Designing a nanobody against a DUF559 domain-containing protein

This site on a DUF559 domain-containing protein from Alphaproteobacteria poses a problem of mixed chemistry. Its largely helical surface sets leucines, valines and alanines beside acidic and basic side chains. Covering nonpolar groups generally pays, but stripping water from a charge is costly unless a partner replaces it.

Target sequence: MDAKPRTRARAKALRQDMSLPEVLLWRELRGDRLEGLRFRRQHPFGLYVLDFYCDPVRLAVEVDGAMHYVEDRPERDAARDAFLVQAGIRTLRLPARVVLKDMATALDTILAVVREHSAGCSPLGELSPLRGD

Starting nanobody: ELQLVESGGGLVQAGGSLTVSCAASGFTFEYAPMGWSRQAPGKERELVAAILSSGSTYYADTVKGRFTISRDNAKNTLYLQMNSLKPEDTAMYYCAKLSLLRSRGATYWGQGTQVTVSG

In silico complex, binder last:
Amino acid sequence: MDAKPRTRARAKALRQDMSLPEVLLWRELRGDRLEGLRFRRQHPFGLYVLDFYCDPVRLAVEVDGAMHYVEDRPERDAARDAFLVQAGIRTLRLPARVVLKDMATALDTILAVVREHSAGCSPLGELSPLRGD
Amino acid sequence: ELQLVESGGGLVQAGGSLTVSCAASGFTFEYAPMGWSRQAPGKERELVAAILSSGSTYYADTVKGRFTISRDNAKNTLYLQMNSLKPEDTAMYYCAKLSLLRSRGATYWGQGTQVTVSG
């Protein structure tokens, strides 16, 4: 992961000042709590700071409607997305309202993306009723 | 408050078609994995179709090629189009909000809509 020194410093500062939805989502992701997926928070990459990043699956999870969504520059978001795609990083954007009001759905969305892109696995390849569920 | 309300069940002859619907509220429908389960008398409940927020669809072998799950996020509505129906498809059909979380999530079902296939 090659990031500029200024970007690394900004990432460090952002870890100390996360928005409420980011704090709540981090509580669910930290310590590999989401099915062993190792996420980093406020991860510097190139010129950008990724809200949450899981390197083994090359997935960035962004909470929109926090800092990034309130920016009035859609073209900057498109440039960020294009840069990440070129680097082989998939971005999943979750609205802050889903994280704040429906965390189970936010986590299910993350798991669905992870499982759909896992080699040789269907996210529902074990399509039977969930355990007595 | 989370609600799943199924409709569209009824009596249909073997070989016929039927669409059941599910009106959903109380959660962020467009991001939730959704599915249809069914339970025939004396049998275990069976998830027969699922659709993820990506639009990807999954089916049990017993219904592949005959059933089509779809969703309309603008209407918060889930559908199951059932074609080439067989008497073995007779069951109570439940709309389901699925959980992919093994220990921290729960699947929710509606009250169900009866589908009866005669013939």
């Amino acid at each position: 992961m090659d990031a500029k020194p200024r970007t690394r410093a900004r990432a460090k500062a952002l870890r100390q000042d996360m928005s409420l939805p980011e704090v709540l989502l981090w509580r669910e992701l930290r310590g590999d709590r989401l099915e062993g997926l190792r996420f980093r928070r406020q991860h510097p990459f190139g010129l950008y700071v990724l809200d949450f990043y899981c390197d083994p699956v090359r997935l960035a999870v962004e909470v929109d409607g926090a800092m990034h969504y309130v920016e009035d520059r859609p073209e900057r978001d498109a440039a960020r997305d294009a840069f990440l795609v070129q680097a082989g990083i998939r971005t999943l954007r979750l609205p802050a309202r889903v994280v704040l009001k429906d965390m189970a759905t936010a986590l299910d969305t993350i798991l669905a993306v992870v499982r759909e892109h896992s080699a040789g696995c269907s996210p529902l390849g074990e399509l039977s009723p969930l355990r007595g569920d | 408050e989370l609600q799943l309300v199924e409709s569209g069940g009824g009596l249909v002859q073997a070989g016929g078609s039927l669409t059941v619907s599910c009106a959903a509220s109380g959660f962020t429908f467009e991001y939730a994995p959704m599915g249809w389960s069914r339970q025939a008398p004396g049998k275990e409940r069976e998830l027969v179709a699922a659709i993820l927020s990506s639009g990807s669809t999954y089916y049990a072998d017993t219904v592949k090629g005959r059933f089509t799950i779809s969703r309309d996020n603008a209407k918060n509505t889930l559908y199951l189009q059932m074609n080439s129906l067989k008497p073995e498809d007779t069951a109570m059909y439940y709309c389901a909000k699925l959980s992919l979380l093994r220990s921290r999530g729960a699947t929710y079902w509606g009250q169900g809509t009866q589908v009866t296939v005669s013939g």

Nothing here is measured: structures and effects on binding alike are computed predictions. Numbering runs sequentially along each chain, not by an antibody scheme. Each trial mutates the template, the best binder so far, and target residues are always labelled as such.

Trial 1. The mutations are T28→V, L52→K and L101→R. T28 in CDR1 hydrogen-bonds to target D102, L52 in CDR2 rests on target A112, E116 and P123, and L101 in CDR3 sits against target A104, L107 and L111. Given these changes, predicted binding drops sharply, and the template stays. The variant cannot be placed reliably. A charge among the target's leucines is a plausible cause, but the three effects cannot be separated.

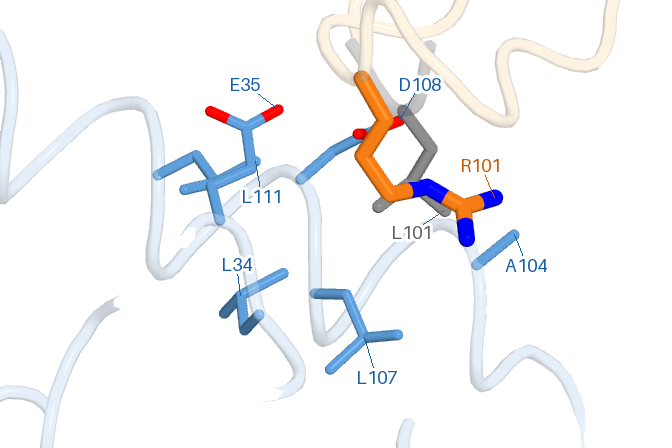
L101→R near target A104, L107 and L111, with the old side chain gray, the new one orange and target residues blue. Here and below, any dashes link polar atoms that lie close in one sampled model; the text counts only contacts that most of the models share.

Trial 2. S54→K replaces a CDR2 serine that hydrogen-bonds to target E116. The mutant is predicted to be affinity-reducing and is dropped. No dependable structure emerges to explain this. Lysine could in principle pair with glutamate, but it may be too long for the place a hydroxyl fills.

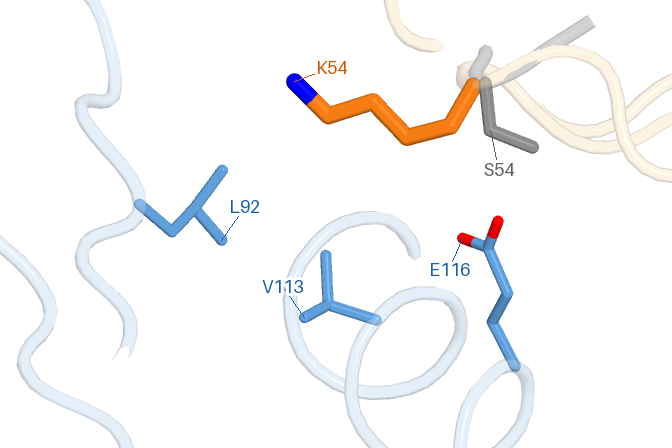
S54→K near target L92, V113 and E116.

Trial 3. L101→M changes the CDR3 leucine that touches target A104, L107 and L111 and bonds through its backbone to target D108. This sequence is predicted to bind much more tightly and becomes the template. M101 loses that bond but keeps the nonpolar partners and adds target L34, so its flexible, unbranched chain probably fits the patch better. Elsewhere, binder L47 and Y58 reach target L130, and binder T57 pairs with the backbone of target D133.

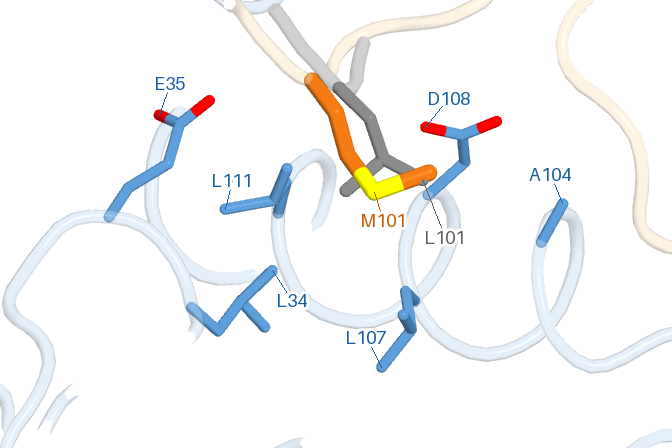
L101→M among target L34, A104, L107 and L111.

Trial 4. S56→I and Y58→Q in CDR2 accompany R102→F in CDR3. S56 hydrogen-bonds to target E116, Y58 covers target P123, L124 and L130 through G132, and R102 touches target E126 while its backbone bonds to target E35. Compared with the template, the trio produces much looser predicted binding and is discarded. I56 meets target E116 without a hydrogen bond, Q58 bonds to target S122 but covers less, and F102 keeps the backbone bond. Losing the hydroxyl and the ring in CDR2 may both contribute.

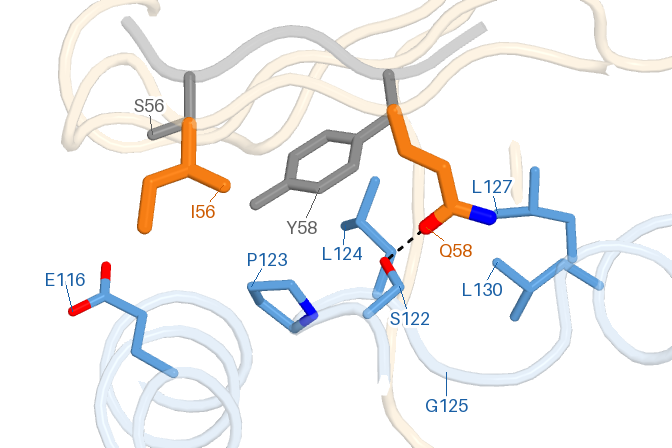
Y58→Q and S56→I near target E116, S122, P123 and L124.

Trial 5. Y31→F removes the hydroxyl from a CDR1 residue that lies on target P95 and V98 and bonds through its backbone to target T109. Should it be adopted, the target is expected to be held about equally tightly, so the template keeps tyrosine. F31 preserves these contacts and adds target L94, suggesting that the hydroxyl contributes little.

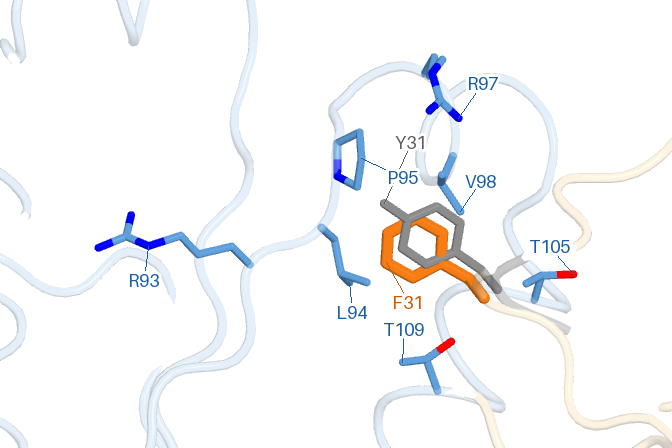
Y31→F beside target L94, P95, V98 and T109.

Trial 6. T28→R, Y31→F and S99→L come together. T28 engages target V98 and D102, Y31 lies on target P95 and V98, and S99 in CDR3 only grazes target D108 and L127. The predicted outcome is a large loss of affinity, and none is kept. The model finds no convincing arrangement. Since Y31→F alone is about neutral, suspicion falls on the bulkier residues at binder positions 28 and 99.

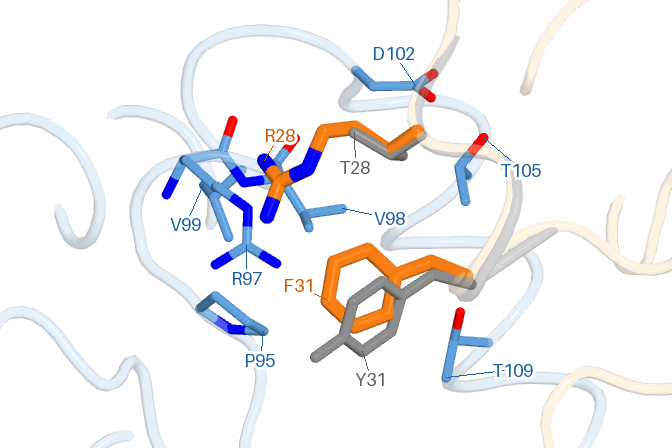
Y31→F and T28→R, laid onto the earlier design's pose, near target P95, V98 and D102.

Trial 7. L98→N puts an amide in place of a CDR3 leucine that leans on target L127. With this mutation, modelled binding falls steeply, so leucine stays. N98 merely brushes target D108, the binder shifts, and hydrogen bonds from binder S54 and L100 to target E116 and D108 disappear. The leucine pair probably helps seat the loop.

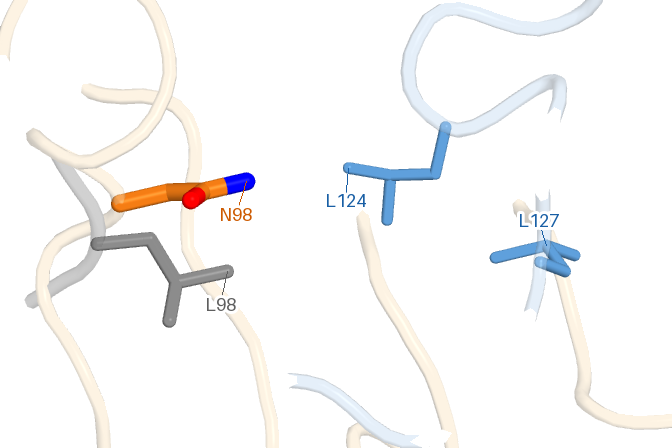
L98→N near target L124 and L127.

Trial 8. Y58→I exchanges the CDR2 ring spanning target P123, L124 and L130 through G132 for a branched chain. The prediction classes it as affinity-reducing, and it is set aside. I58 retains only target P123 and L124, and neighbouring binder residues lose hydrogen bonds to the target's tail. Isoleucine is nonpolar but apparently not broad enough.

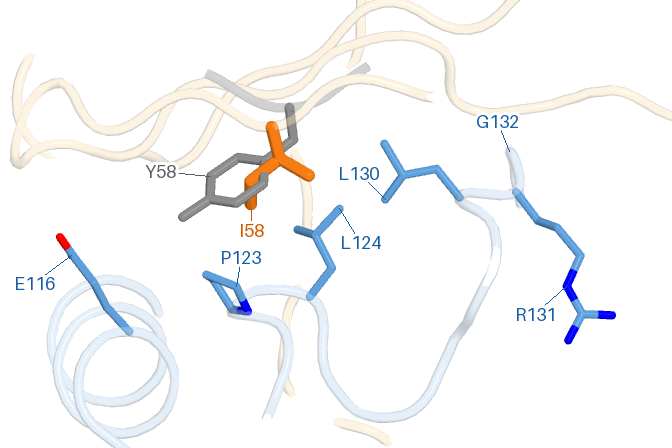
Y58→I with target P123, L124, L130, R131 and G132.

Trial 9. R104→P removes a CDR3 arginine that forms a salt bridge with target E28, although it also lies near the positive target R33. The proline sequence is predicted to bind more loosely and is not kept. P104 has no lasting contact with the target, which suggests that the bridge outweighs the nearby repulsion. Proline may also constrain the loop.

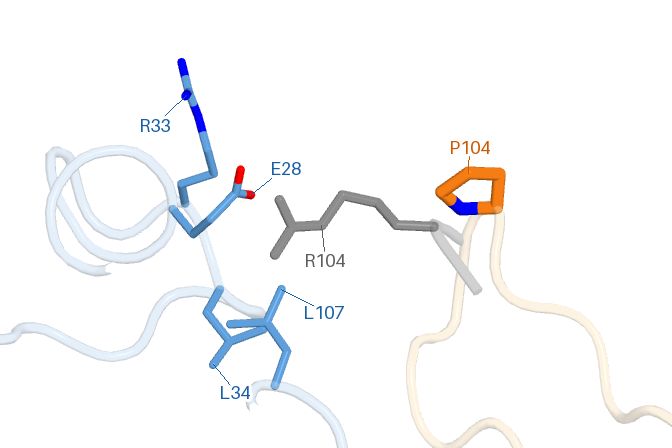
R104→P near target E28 and R33.

Trial 10. The mutations are L52→K, S54→A and K97→R. L52 touches target E116 and P123, S54 bonds to target E116, and K97 in CDR3 bonds to target T105. Relative to the template, they produce far looser computed binding and are rejected. R97 gains a salt bridge to target D108 and K52 bonds to the backbone of target P123, but A54 loses its hydrogen bond and the binder moves. The new polar contacts seemingly fail to repay the disruption, though no single mutation can be blamed.

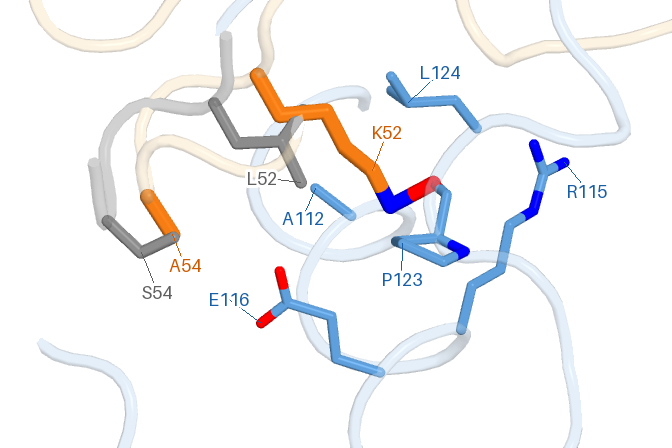
L52→K and S54→A near target A112, E116 and P123.

Trial 11. R102→A truncates the CDR3 arginine that touches target E126 and bonds through its backbone to target E35. With alanine adopted, the predicted hold on the target is about the same, and the template is unchanged. A102 loses the first contact but keeps the backbone bond, so the long side chain appears dispensable.

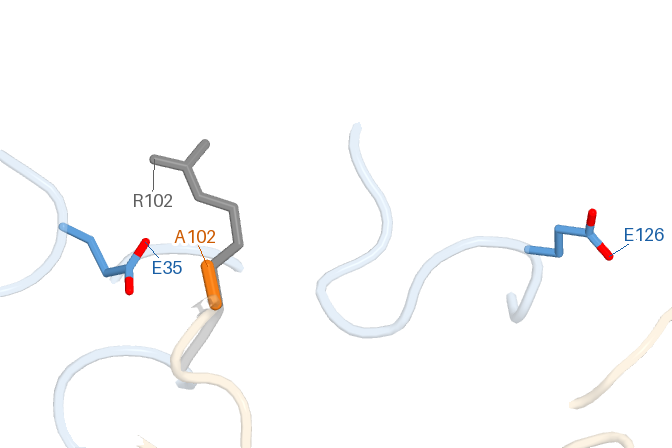
R102→A with target E35 and E126.

Trial 12. R104→Y puts an aromatic ring where CDR3 pairs with target E28. The predicted outcome is a loss of affinity, and arginine remains. Y104 finds no stable partner, and binder L100 loses touch with target L111. Since tyrosine lacks proline's backbone restriction, the missing salt bridge is the likelier common cause.

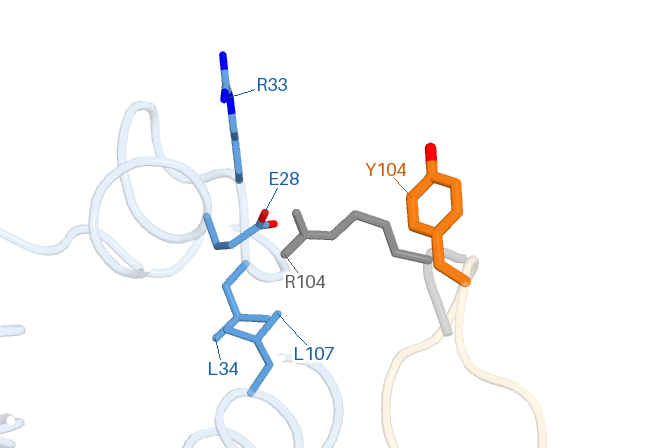
R104→Y near target E28, R33 and L34.

Trial 13. T28→V swaps a hydroxyl for a methyl in CDR1, where threonine touches target V98 and bonds to target D102 through both side chain and backbone. Given this swap, predicted binding stays roughly level, and the template retains threonine. V28 keeps the nonpolar contact with target V98 and the backbone bond, which seem sufficient. This points to the other mutations as the trouble in trial 1.

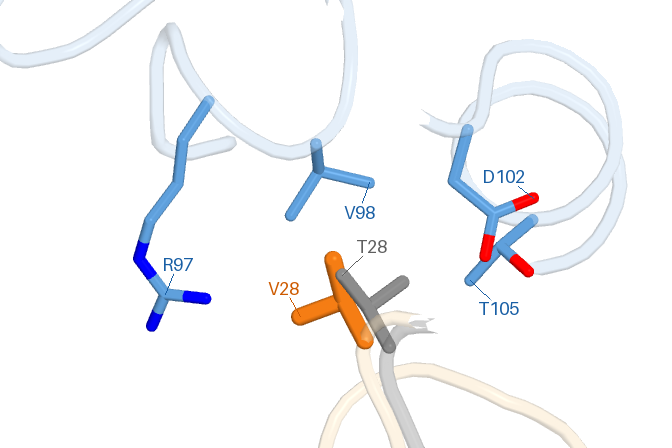
T28→V beside target V98 and D102.

Trial 14. L100→K alters a CDR3 leucine nestled against target D108, L111, A112 and L124, with backbone bonds to target D108 and R115. The mutant is computed to be affinity-reducing and is dropped. K100 only skims target D108 and R115, and the binder repositions. Despite the nearby aspartate, this spot probably calls for a nonpolar side chain.

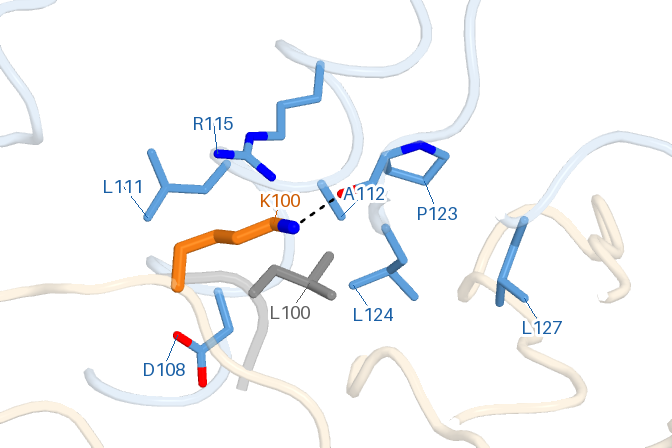
L100→K among target D108, L111, A112, R115 and L124.

Trial 15. R104→W replaces the CDR3 partner of target E28 with tryptophan. This sequence is predicted to bind much more loosely, leaving the template as it is. The binder shifts, W104 lies against target R115, and binder S54 loses its bond to target E116. The salt bridge is again absent, and accommodating the large ring may add to the cost.

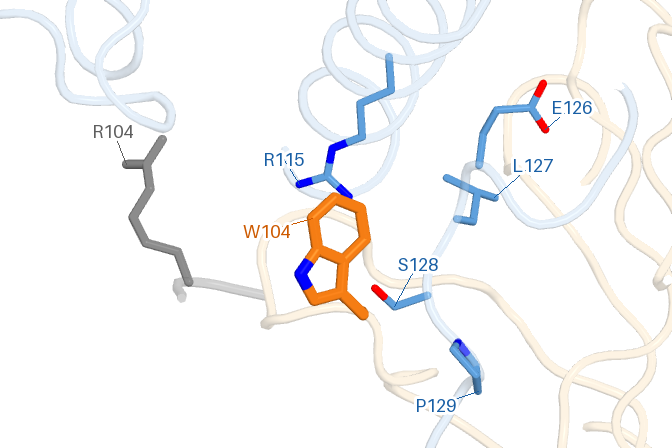
R104→W, with the old binder laid onto the new pose, near target R115, E126 and L127.

Trial 16. T57→Y enlarges a CDR2 residue whose backbone pairs with that of target D133. Against the template, it produces much looser modelled binding and is discarded. Y57 makes no persistent contact, and binder Y58 loses target L130 and R131. The contacts do not explain so large an effect, since the backbone pairing also vanishes in the neutral trials 11 and 13.

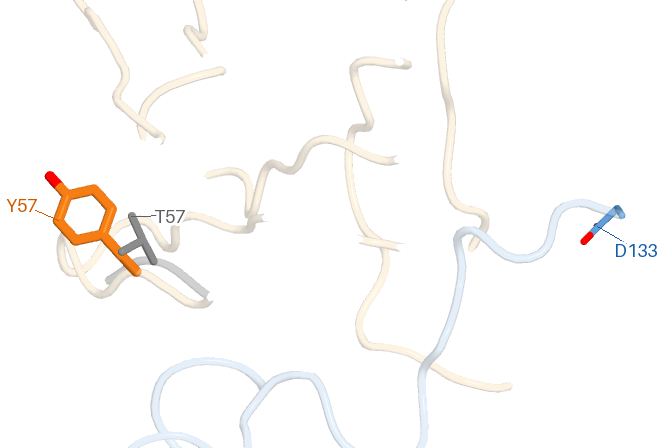
T57→Y near target D133.

Trial 17. Y31→L, L52→I and S56→T span CDR1 and CDR2. Y31 lies on target P95 and V98, L52 touches target E116 and P123, and S56 bonds to target E116. With all three adopted, the target is expected to be held more tightly, and this becomes the template. In a shifted pose, L31 keeps target V98 and its backbone bond to target T109, I52 contacts target A112, E116 and L127, and T56 preserves the hydrogen bond. These changes may refine the fit while conserving the chemistry, but none earns individual credit.

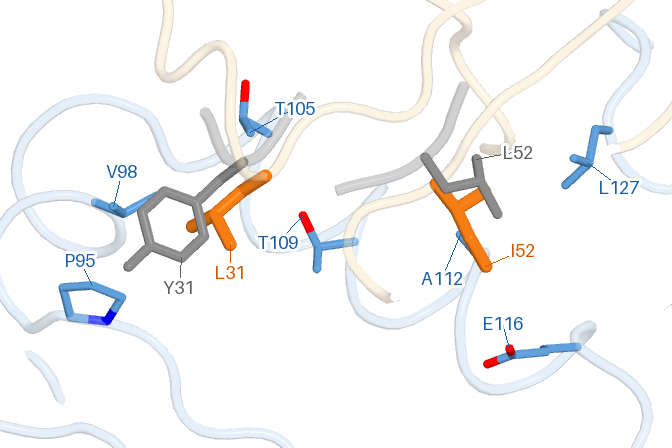
Y31→L and L52→I with target V98, T109, A112, E116 and L127.

Trial 18. A50→V, S53→R and Y58→V all lie in CDR2. A50 scarcely reaches target L124 and L127, S53 grazes target T109 and V113, and Y58 covers target P123, L124 and L127. The predicted outcome is a loss of affinity, so the template stands. V50 now presses on target L127 and L130, R53 remains marginal, and V58 loses target P123. Reduced coverage at position 58 would echo trial 8, although it is not isolated here.

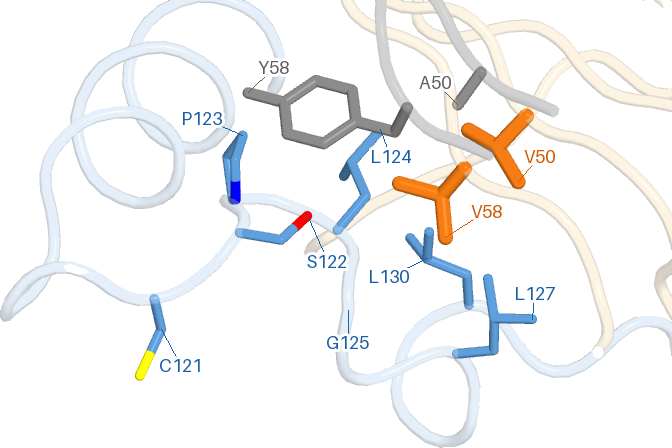
Y58→V and A50→V near target P123, L124, L127 and L130.

The best design overall is that of trial 17, carrying Y31→L, L52→I, S56→T and L101→M. It is predicted to bind far more tightly than the starting nanobody, and its interface is modelled with confidence.

Final sequence: ELQLVESGGGLVQAGGSLTVSCAASGFTFELAPMGWSRQAPGKERELVAAIISSGTTYYADTVKGRFTISRDNAKNTLYLQMNSLKPEDTAMYYCAKLSLMRSRGATYWGQGTQVTVSG

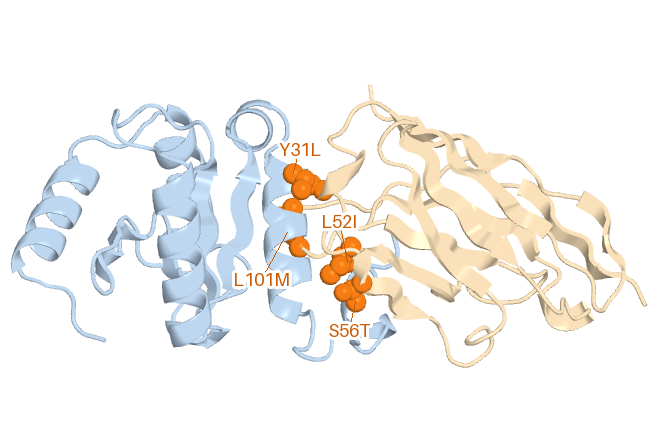
The final complex, with the target pale blue, the binder pale orange and side chains that differ from the start as orange spheres.

What does this target want from a binder? The predictions favor a nonpolar core in CDR3: leucine at 98, leucine at 100 against target L111 and A112, and methionine at 101 against target L34, A104, L107 and L111. Beside it they favor arginine at 104, paired with target E28. In CDR2 they favor an aliphatic residue at 52, small hydroxyl side chains at 54 and 56 for target E116, threonine over tyrosine at 57, and a broad tyrosine ring at 58.

Binder positions 28, 31 and 102 form backbone hydrogen bonds and tolerate some change of side chain. The predictions argue against putting polar or charged groups into the core, shrinking the ring at 58, giving up the salt bridge at 104, or adding lysine merely because an acidic target residue lies nearby.